Q: The target is a bacterial XRE family transcriptional regulator.

Target sequence: MIRIPSNRTPPHPGEMLLEEFLIPMNLTQRDLADAIHVPYQHINGIVNGRCNITPSTALRLPKFFGMSADFWMNVQVRWDSFYEILDKN

Starting minibinder: MKKLLKKFRKLLKKLFKLAKEVLELDPDNSEASIFLDALEGPEPGKGVDETFENAEEAVENGNIEQFKFIKKFISKVFQRFSKKLKKLQ

The predicted pose of the binder on its target:
Amino acid sequence: MIRIPSNRTPPHPGEMLLEEFLIPMNLTQRDLADAIHVPYQHINGIVNGRCNITPSTALRLPKFFGMSADFWMNVQVRWDSFYEILDKN
Amino acid sequence: MKKLLKKFRKLLKKLFKLAKEVLELDPDNSEASIFLDALEGPEPGKGVDETFENAEEAVENGNIEQFKFIKKFISKVFQRFSKKLKKLQ
């Protein structure tokens, strides 16, 4: 079940990754990129809101943080769906 | 090892309940909404089960350091929401 807020902009997946995962665990973007074997520019792009979390990245994150691949894809879907709903209105 | 996994599963369930309590008192809390959606998943209970399965896989593969990291992350999230709840009460 995915909650799509009607009164709040959901955070971009990069904000979630940075604020709730990297900073609390004292990890850098490069540390994460190395740990999950993706290019640094991909992590940096996500964190800065330039890139979406891809299914490939979403499948790699659970082995590091435990949260499911669906968790990360749902964060991305909440972001995409919010703006889809706004465009219709 | 079974005892550690059972304790971790209980932590995840407690986190789920904690996120609900935070969101009830602070409906605008994006972090609580996101973690609640993740731990609830597409169907009730599926999000907790998937996170638990990732930790269980780490233990089954003998990757105890990966399990410890996942547990540490979830524990930190729990502590952060506990502090948020105390401030809201």

A: All structures and binding effects here are computed predictions, not measurements.

Q: Do the binder swaps Glu31Thr and Ile74Phe improve, impair or maintain binding?

A: They likely improve it, and this mutant becomes the parent sequence. The starting binder has no reliable placement; now Thr31 rests against target Glu20 and Phe74 against target Met67. Less charge repulsion and better hydrophobic packing may both contribute.

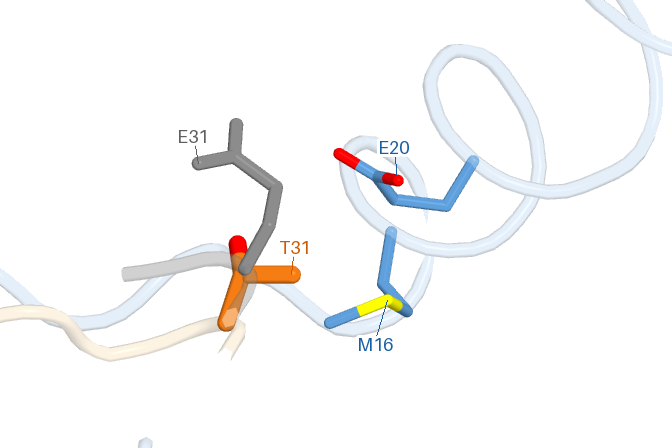
Glu31Thr near target Met16 and Glu20, with the old side chain gray, the new one orange and target residues blue. Only one of the repeated predictions is pictured each time, with dashes for its possible hydrogen bonds; the text goes by what most predictions agree on, which may be fewer bonds.

Q: Imagine adding Ser30Lys and Phe35His. How does affinity compare?

A: Predicted affinity is comparable, so neither is kept. Binder position 30 trades packing on target Pro11 for glancing contacts. His35 keeps target Phe21 but loses Met67 and Phe71. New hydrogen bonds to target Glu20 and Ser68 may offset the losses.

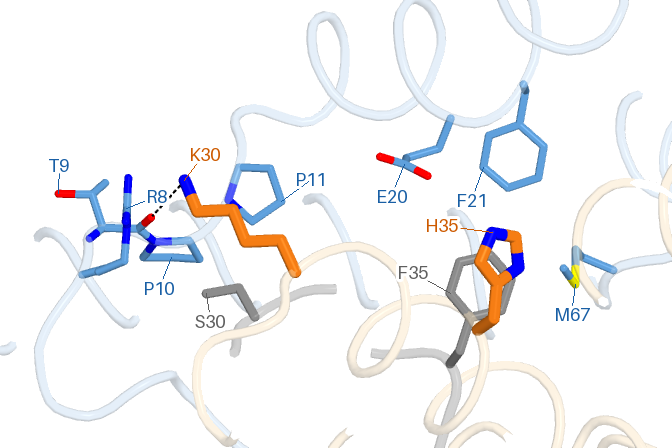
Ser30Lys and Phe35His with target Arg8, Pro11, Phe21 and Met67.

Q: Would Ala38Gly with Thr51Ile tighten or loosen the grip?

A: Tighten it, in the prediction, and both carry forward. Gly38 only brushes target Phe71, where alanine packs. Ile51 settles against target Gly66 and Met67, while threonine just grazes Gly66. The added hydrophobic contact may help, though neither swap is isolated.

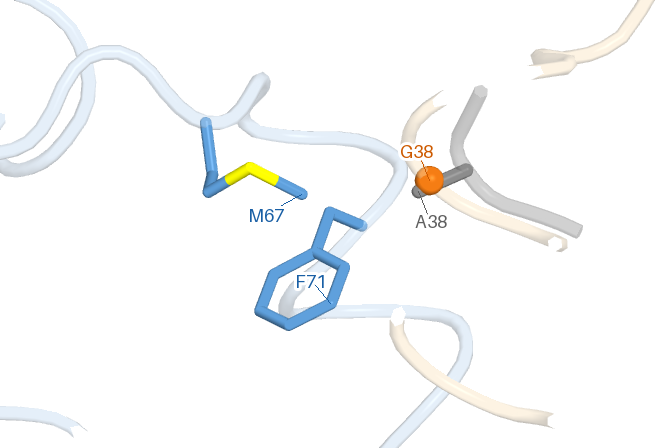
Ala38Gly beside target Met67 and Phe71.

Q: Does Lys72Glu do anything to binding at all?

A: Not really; it is predicted to be neutral, and lysine stays. Both side chains lie against target Met25, suggesting that charge matters little here.

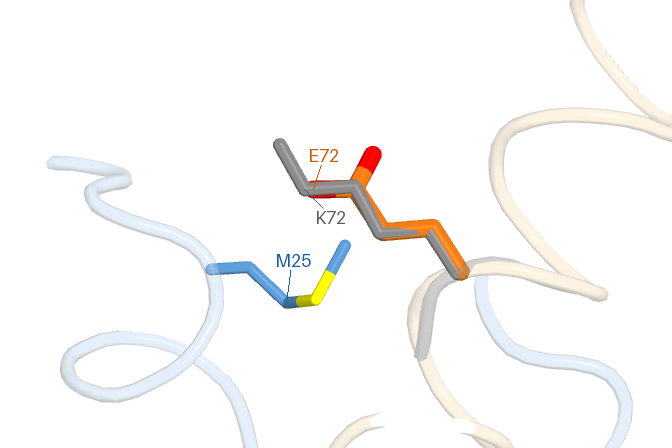
Lys72Glu beside target Met25.

Q: How do Gly38Tyr and Phe73Lys affect the bound state?

A: The modelled bound state is destabilised, and both are dropped. The parent's Phe73 nestles among target Phe21, Met25 and Phe65, whereas the mutant cannot be placed confidently. Charge in that greasy patch or crowding by tyrosine could be responsible.

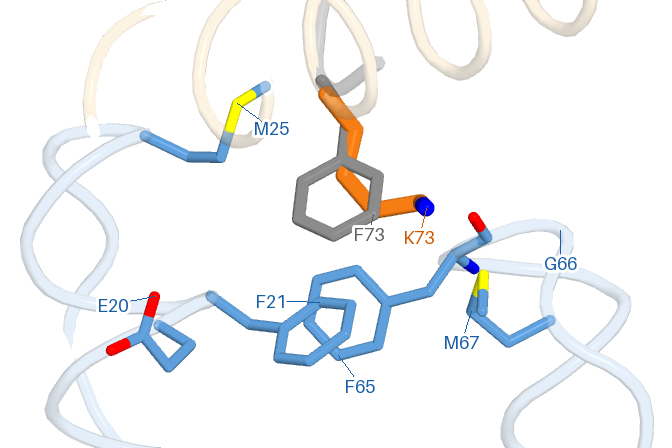
Phe73Lys with target Phe21, Met25 and Phe65.

Q: Does Gly38Val improve, impair or maintain binding?

A: It likely impairs it, so glycine stays. Valine gains packing on target Met67 and Phe71, but binder Ile51 loses target Met67 and binder Phe35 loses target Met16. Extra bulk seems to displace neighbouring contacts.

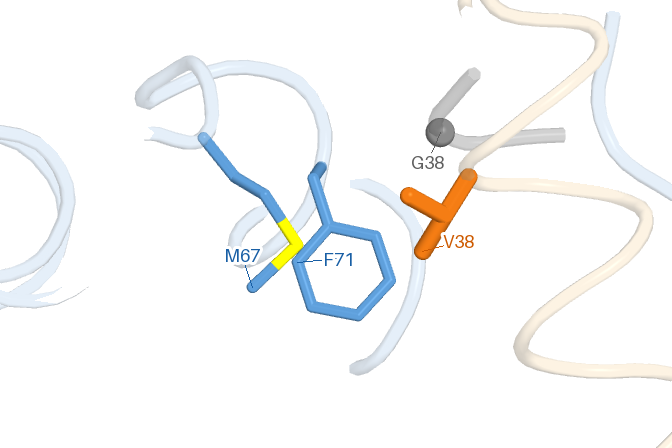
Gly38Val beside target Met67 and Phe71.

Q: Suppose Asp28His accompanies Gly38Val. How does affinity compare?

A: Predicted affinity is lower than for the parent sequence, which stands. In a binder loop, Asp28 skims target Arg8, while histidine finds no lasting partner. Valine again meets target Met67 and Phe71, and contacts with target Met16 and Arg78 are lost.

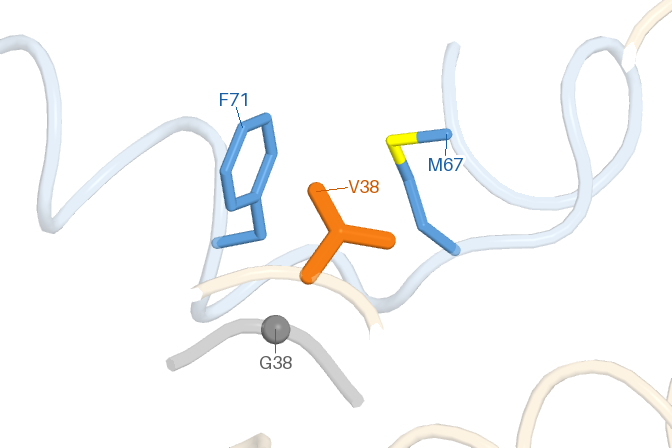
Gly38Val with target Met67 and Phe71.

Q: Would Arg80Trp tighten or loosen the grip?

A: It is predicted to loosen it greatly, and is discarded. Binder Arg80 forms a salt bridge with target Glu20, hydrogen-bonds to its backbone and leans on target Pro24. Tryptophan lacks the positive charge, which may explain why no dependable binding arrangement remains.

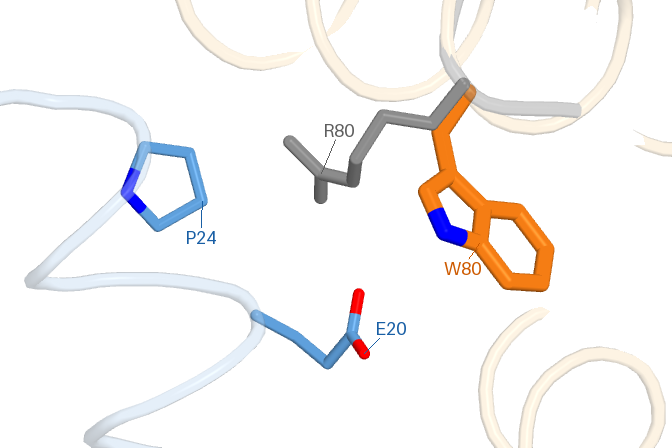
Arg80Trp laid onto the parent's pose, near target Glu20 and Pro24.

Q: Does Phe73Lys alone do anything to binding?

A: Yes, it sharply weakens predicted binding, so phenylalanine stays. The binder loses its defined placement even with Gly38 intact. Target Phe21, Met25 and Phe65 apparently need a hydrophobic partner, and burying a charge among them is costly.

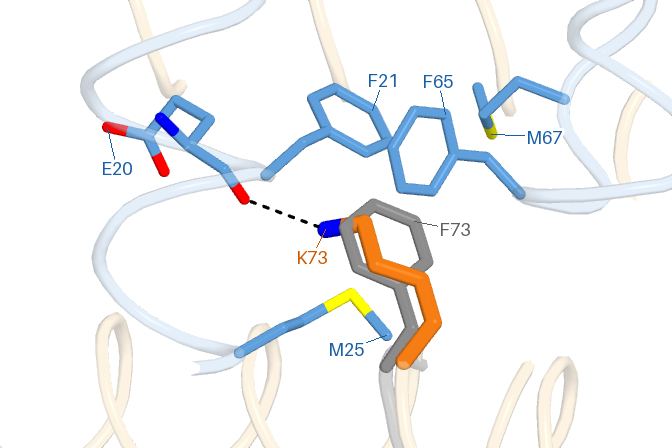
Phe73Lys near target Phe21, Met25, Phe65 and Met67.

Q: How would you characterise the impact of Asn54Phe?

A: The computed bound state is destabilised, and the swap is dropped. Binder Asn54 hydrogen-bonds to the backbone of target Gly66. Phenylalanine touches target Pro62, Lys63 and Gly66 but cannot make that bond, and binder Ile51 loses target Gly66. The new packing seems a poor exchange.

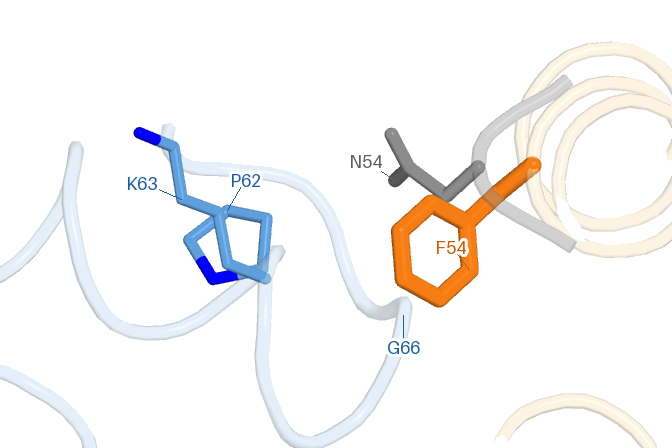
Asn54Phe with target Pro62, Lys63 and Gly66.

Q: Do Ile51Leu and Phe74Lys improve, impair or maintain binding?

A: They likely impair it severely, and neither is kept. Binder Ile51 and Phe74 both press on target Met67; the mutant has no convincing placement. Lysine against a nonpolar surface is a plausible cause, but leucine's shape may matter too.

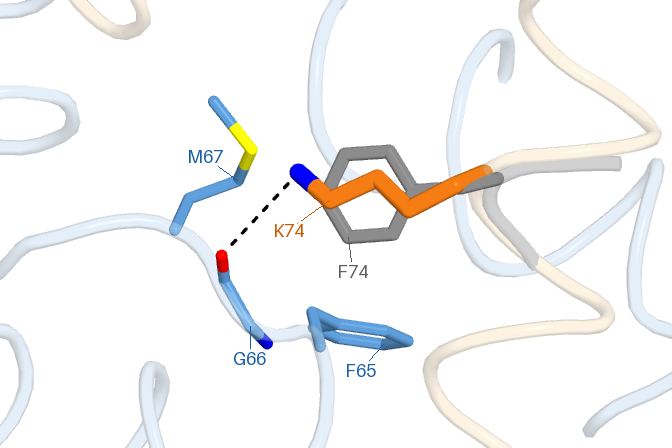
Phe74Lys near target Phe65, Gly66 and Met67.

Q: Imagine a mutant differing only by Phe81Ile. How does its affinity compare?

A: Predicted affinity is much higher, making this the parent sequence. Neither side chain steadily touches the target, so direct contacts do not explain the gain. Elsewhere, binder Thr31 and Ile34 gain contacts with target Glu20, binder Phe35 trades target Met16 for Met67, and some contacts with target Arg78 disappear. The helices may settle differently.

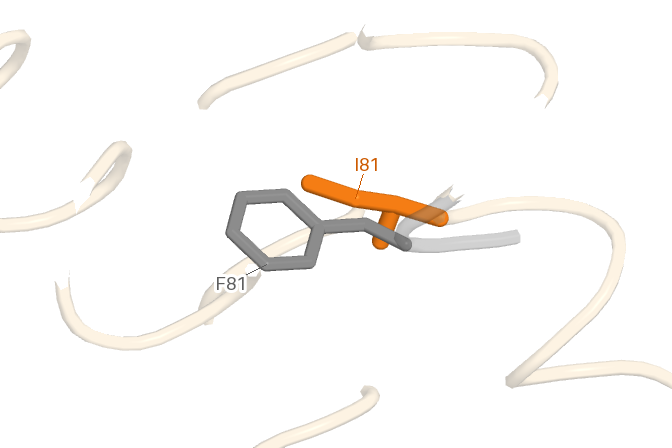
Phe81Ile, with no target residue close enough to draw.

Q: Would Asp37Glu with Gln66Asn tighten or loosen the grip?

A: Neither, by prediction, so the parent sequence stands. Glu37 keeps the salt bridge to target Arg78, loses that to target Arg3 and adds packing on target Phe71. Asn66 gives up glutamine's hydrogen bond to the backbone of target Lys63. Gains and losses may cancel.

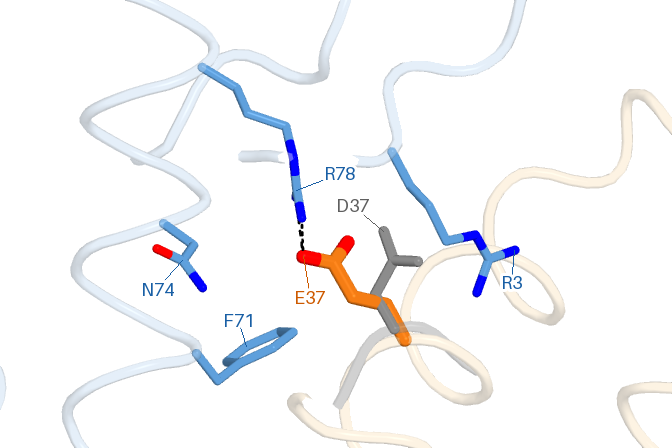
Asp37Glu with target Arg3, Phe71 and Arg78.

Q: Do Asp37Tyr and Arg80His do anything to binding?

A: Yes, they greatly weaken predicted binding and are discarded. The parent's salt bridges from these positions to target Arg3, Arg78 and Glu20 depend on charges that the swaps largely remove. No reliable complex emerges, and each swap's share is unknown.

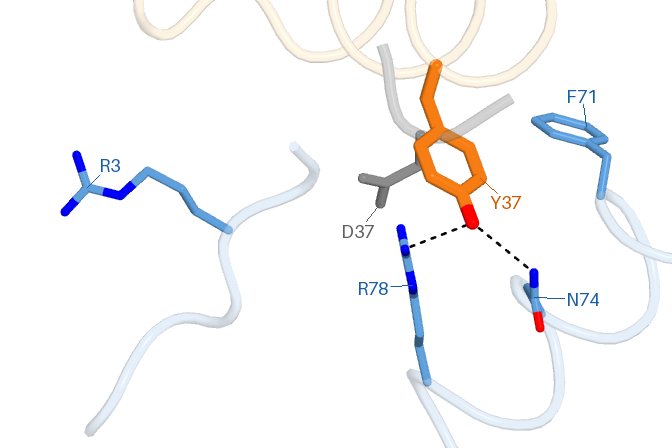
Asp37Tyr with target Arg3, Phe71 and Arg78.

Q: What do Thr31Glu and Asp37Gln do to the bound state?

A: It is strongly destabilised in the prediction, with no clear placement, so neither is kept. Thr31's hydrogen bond to target Glu20 gives way to possible repulsion between acids, while neutral glutamine cannot form salt bridges with target Arg3 and Arg78. Either could contribute.

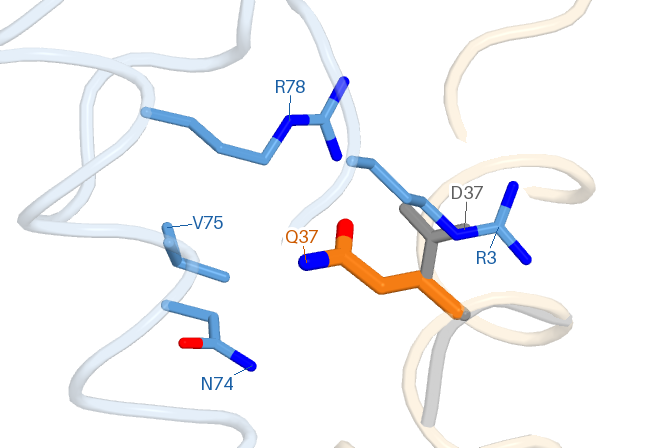
Asp37Gln laid onto the parent's pose, near target Arg3 and Arg78.

Q: Do Gln66Asn and Ile70Met improve, impair or maintain binding?

A: They likely improve it, and both carry forward. Binder position 66 exchanges its hydrogen bond to target Lys63 for packing on target Phe64. Met70 keeps isoleucine's contact with target Lys63 and also reaches target Gly66. Methionine's flexible length may help, but credit belongs to the pair.

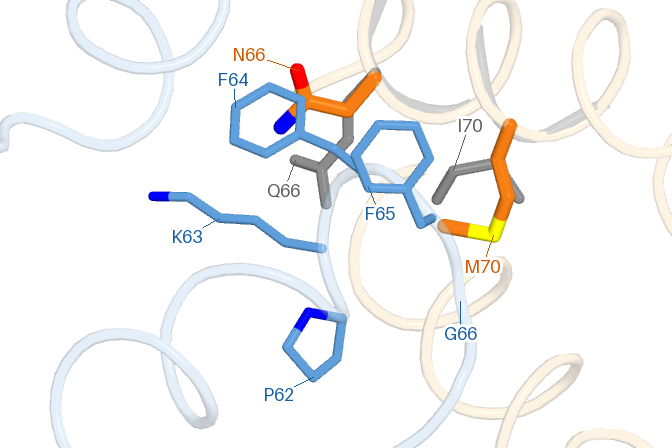
Gln66Asn and Ile70Met with target Lys63, Phe64 and Gly66.

Q: Picture the parent sequence with Glu50Gln. How does affinity compare?

A: Expected affinity is roughly unchanged, and glutamate stays. Both hydrogen-bond to target Ser68, with glutamine adding some packing there, so the charge appears dispensable.

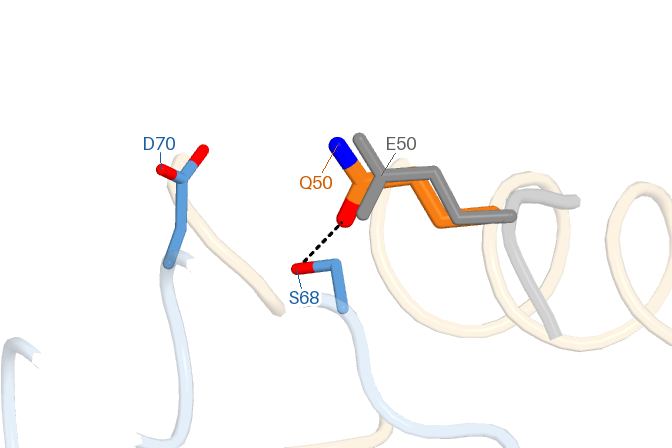
Glu50Gln near target Ser68 and Asp70.

Q: Which design is best overall?

A: The one combining Glu31Thr, Ala38Gly, Thr51Ile, Gln66Asn, Ile70Met, Ile74Phe and Phe81Ile. It has a confidently modelled interface and is predicted to bind far better than the start.

Its sequence: MKKLLKKFRKLLKKLFKLAKEVLELDPDNSTASIFLDGLEGPEPGKGVDEIFENAEEAVENGNIENFKFMKKFFSKVFQRISKKLKKLQ

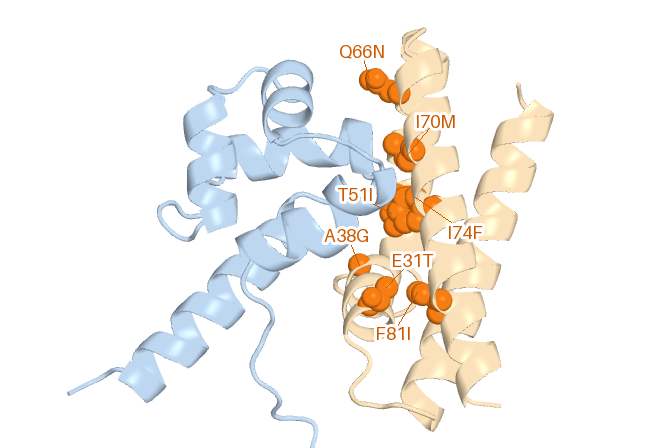
The whole complex, with the target pale blue, the binder pale orange and side chains that differ from the start as orange spheres.

Q: What does this target want from a binder?

A: The predictions favor a hydrophobic centre, with binder Phe35, Ile51, Phe69, Phe73 and Phe74 covering target Phe21, Met25, Phe65 and Met67, flanked by binder Ile34 and Met70. Around it they favor matched polar partners: Arg80 and Thr31 for target Glu20, an acid at binder position 37 for target Arg78, and Asn54 for the backbone of target Gly66. They also prefer isoleucine to phenylalanine at binder position 81, away from direct contact.

Charge looks flexible at binder positions 50 and 72. The predictions disfavor lysine in the hydrophobic centre, bulk at binder position 38, aromatic replacements for Asn54 or Arg80, and probably an acid facing target Glu20.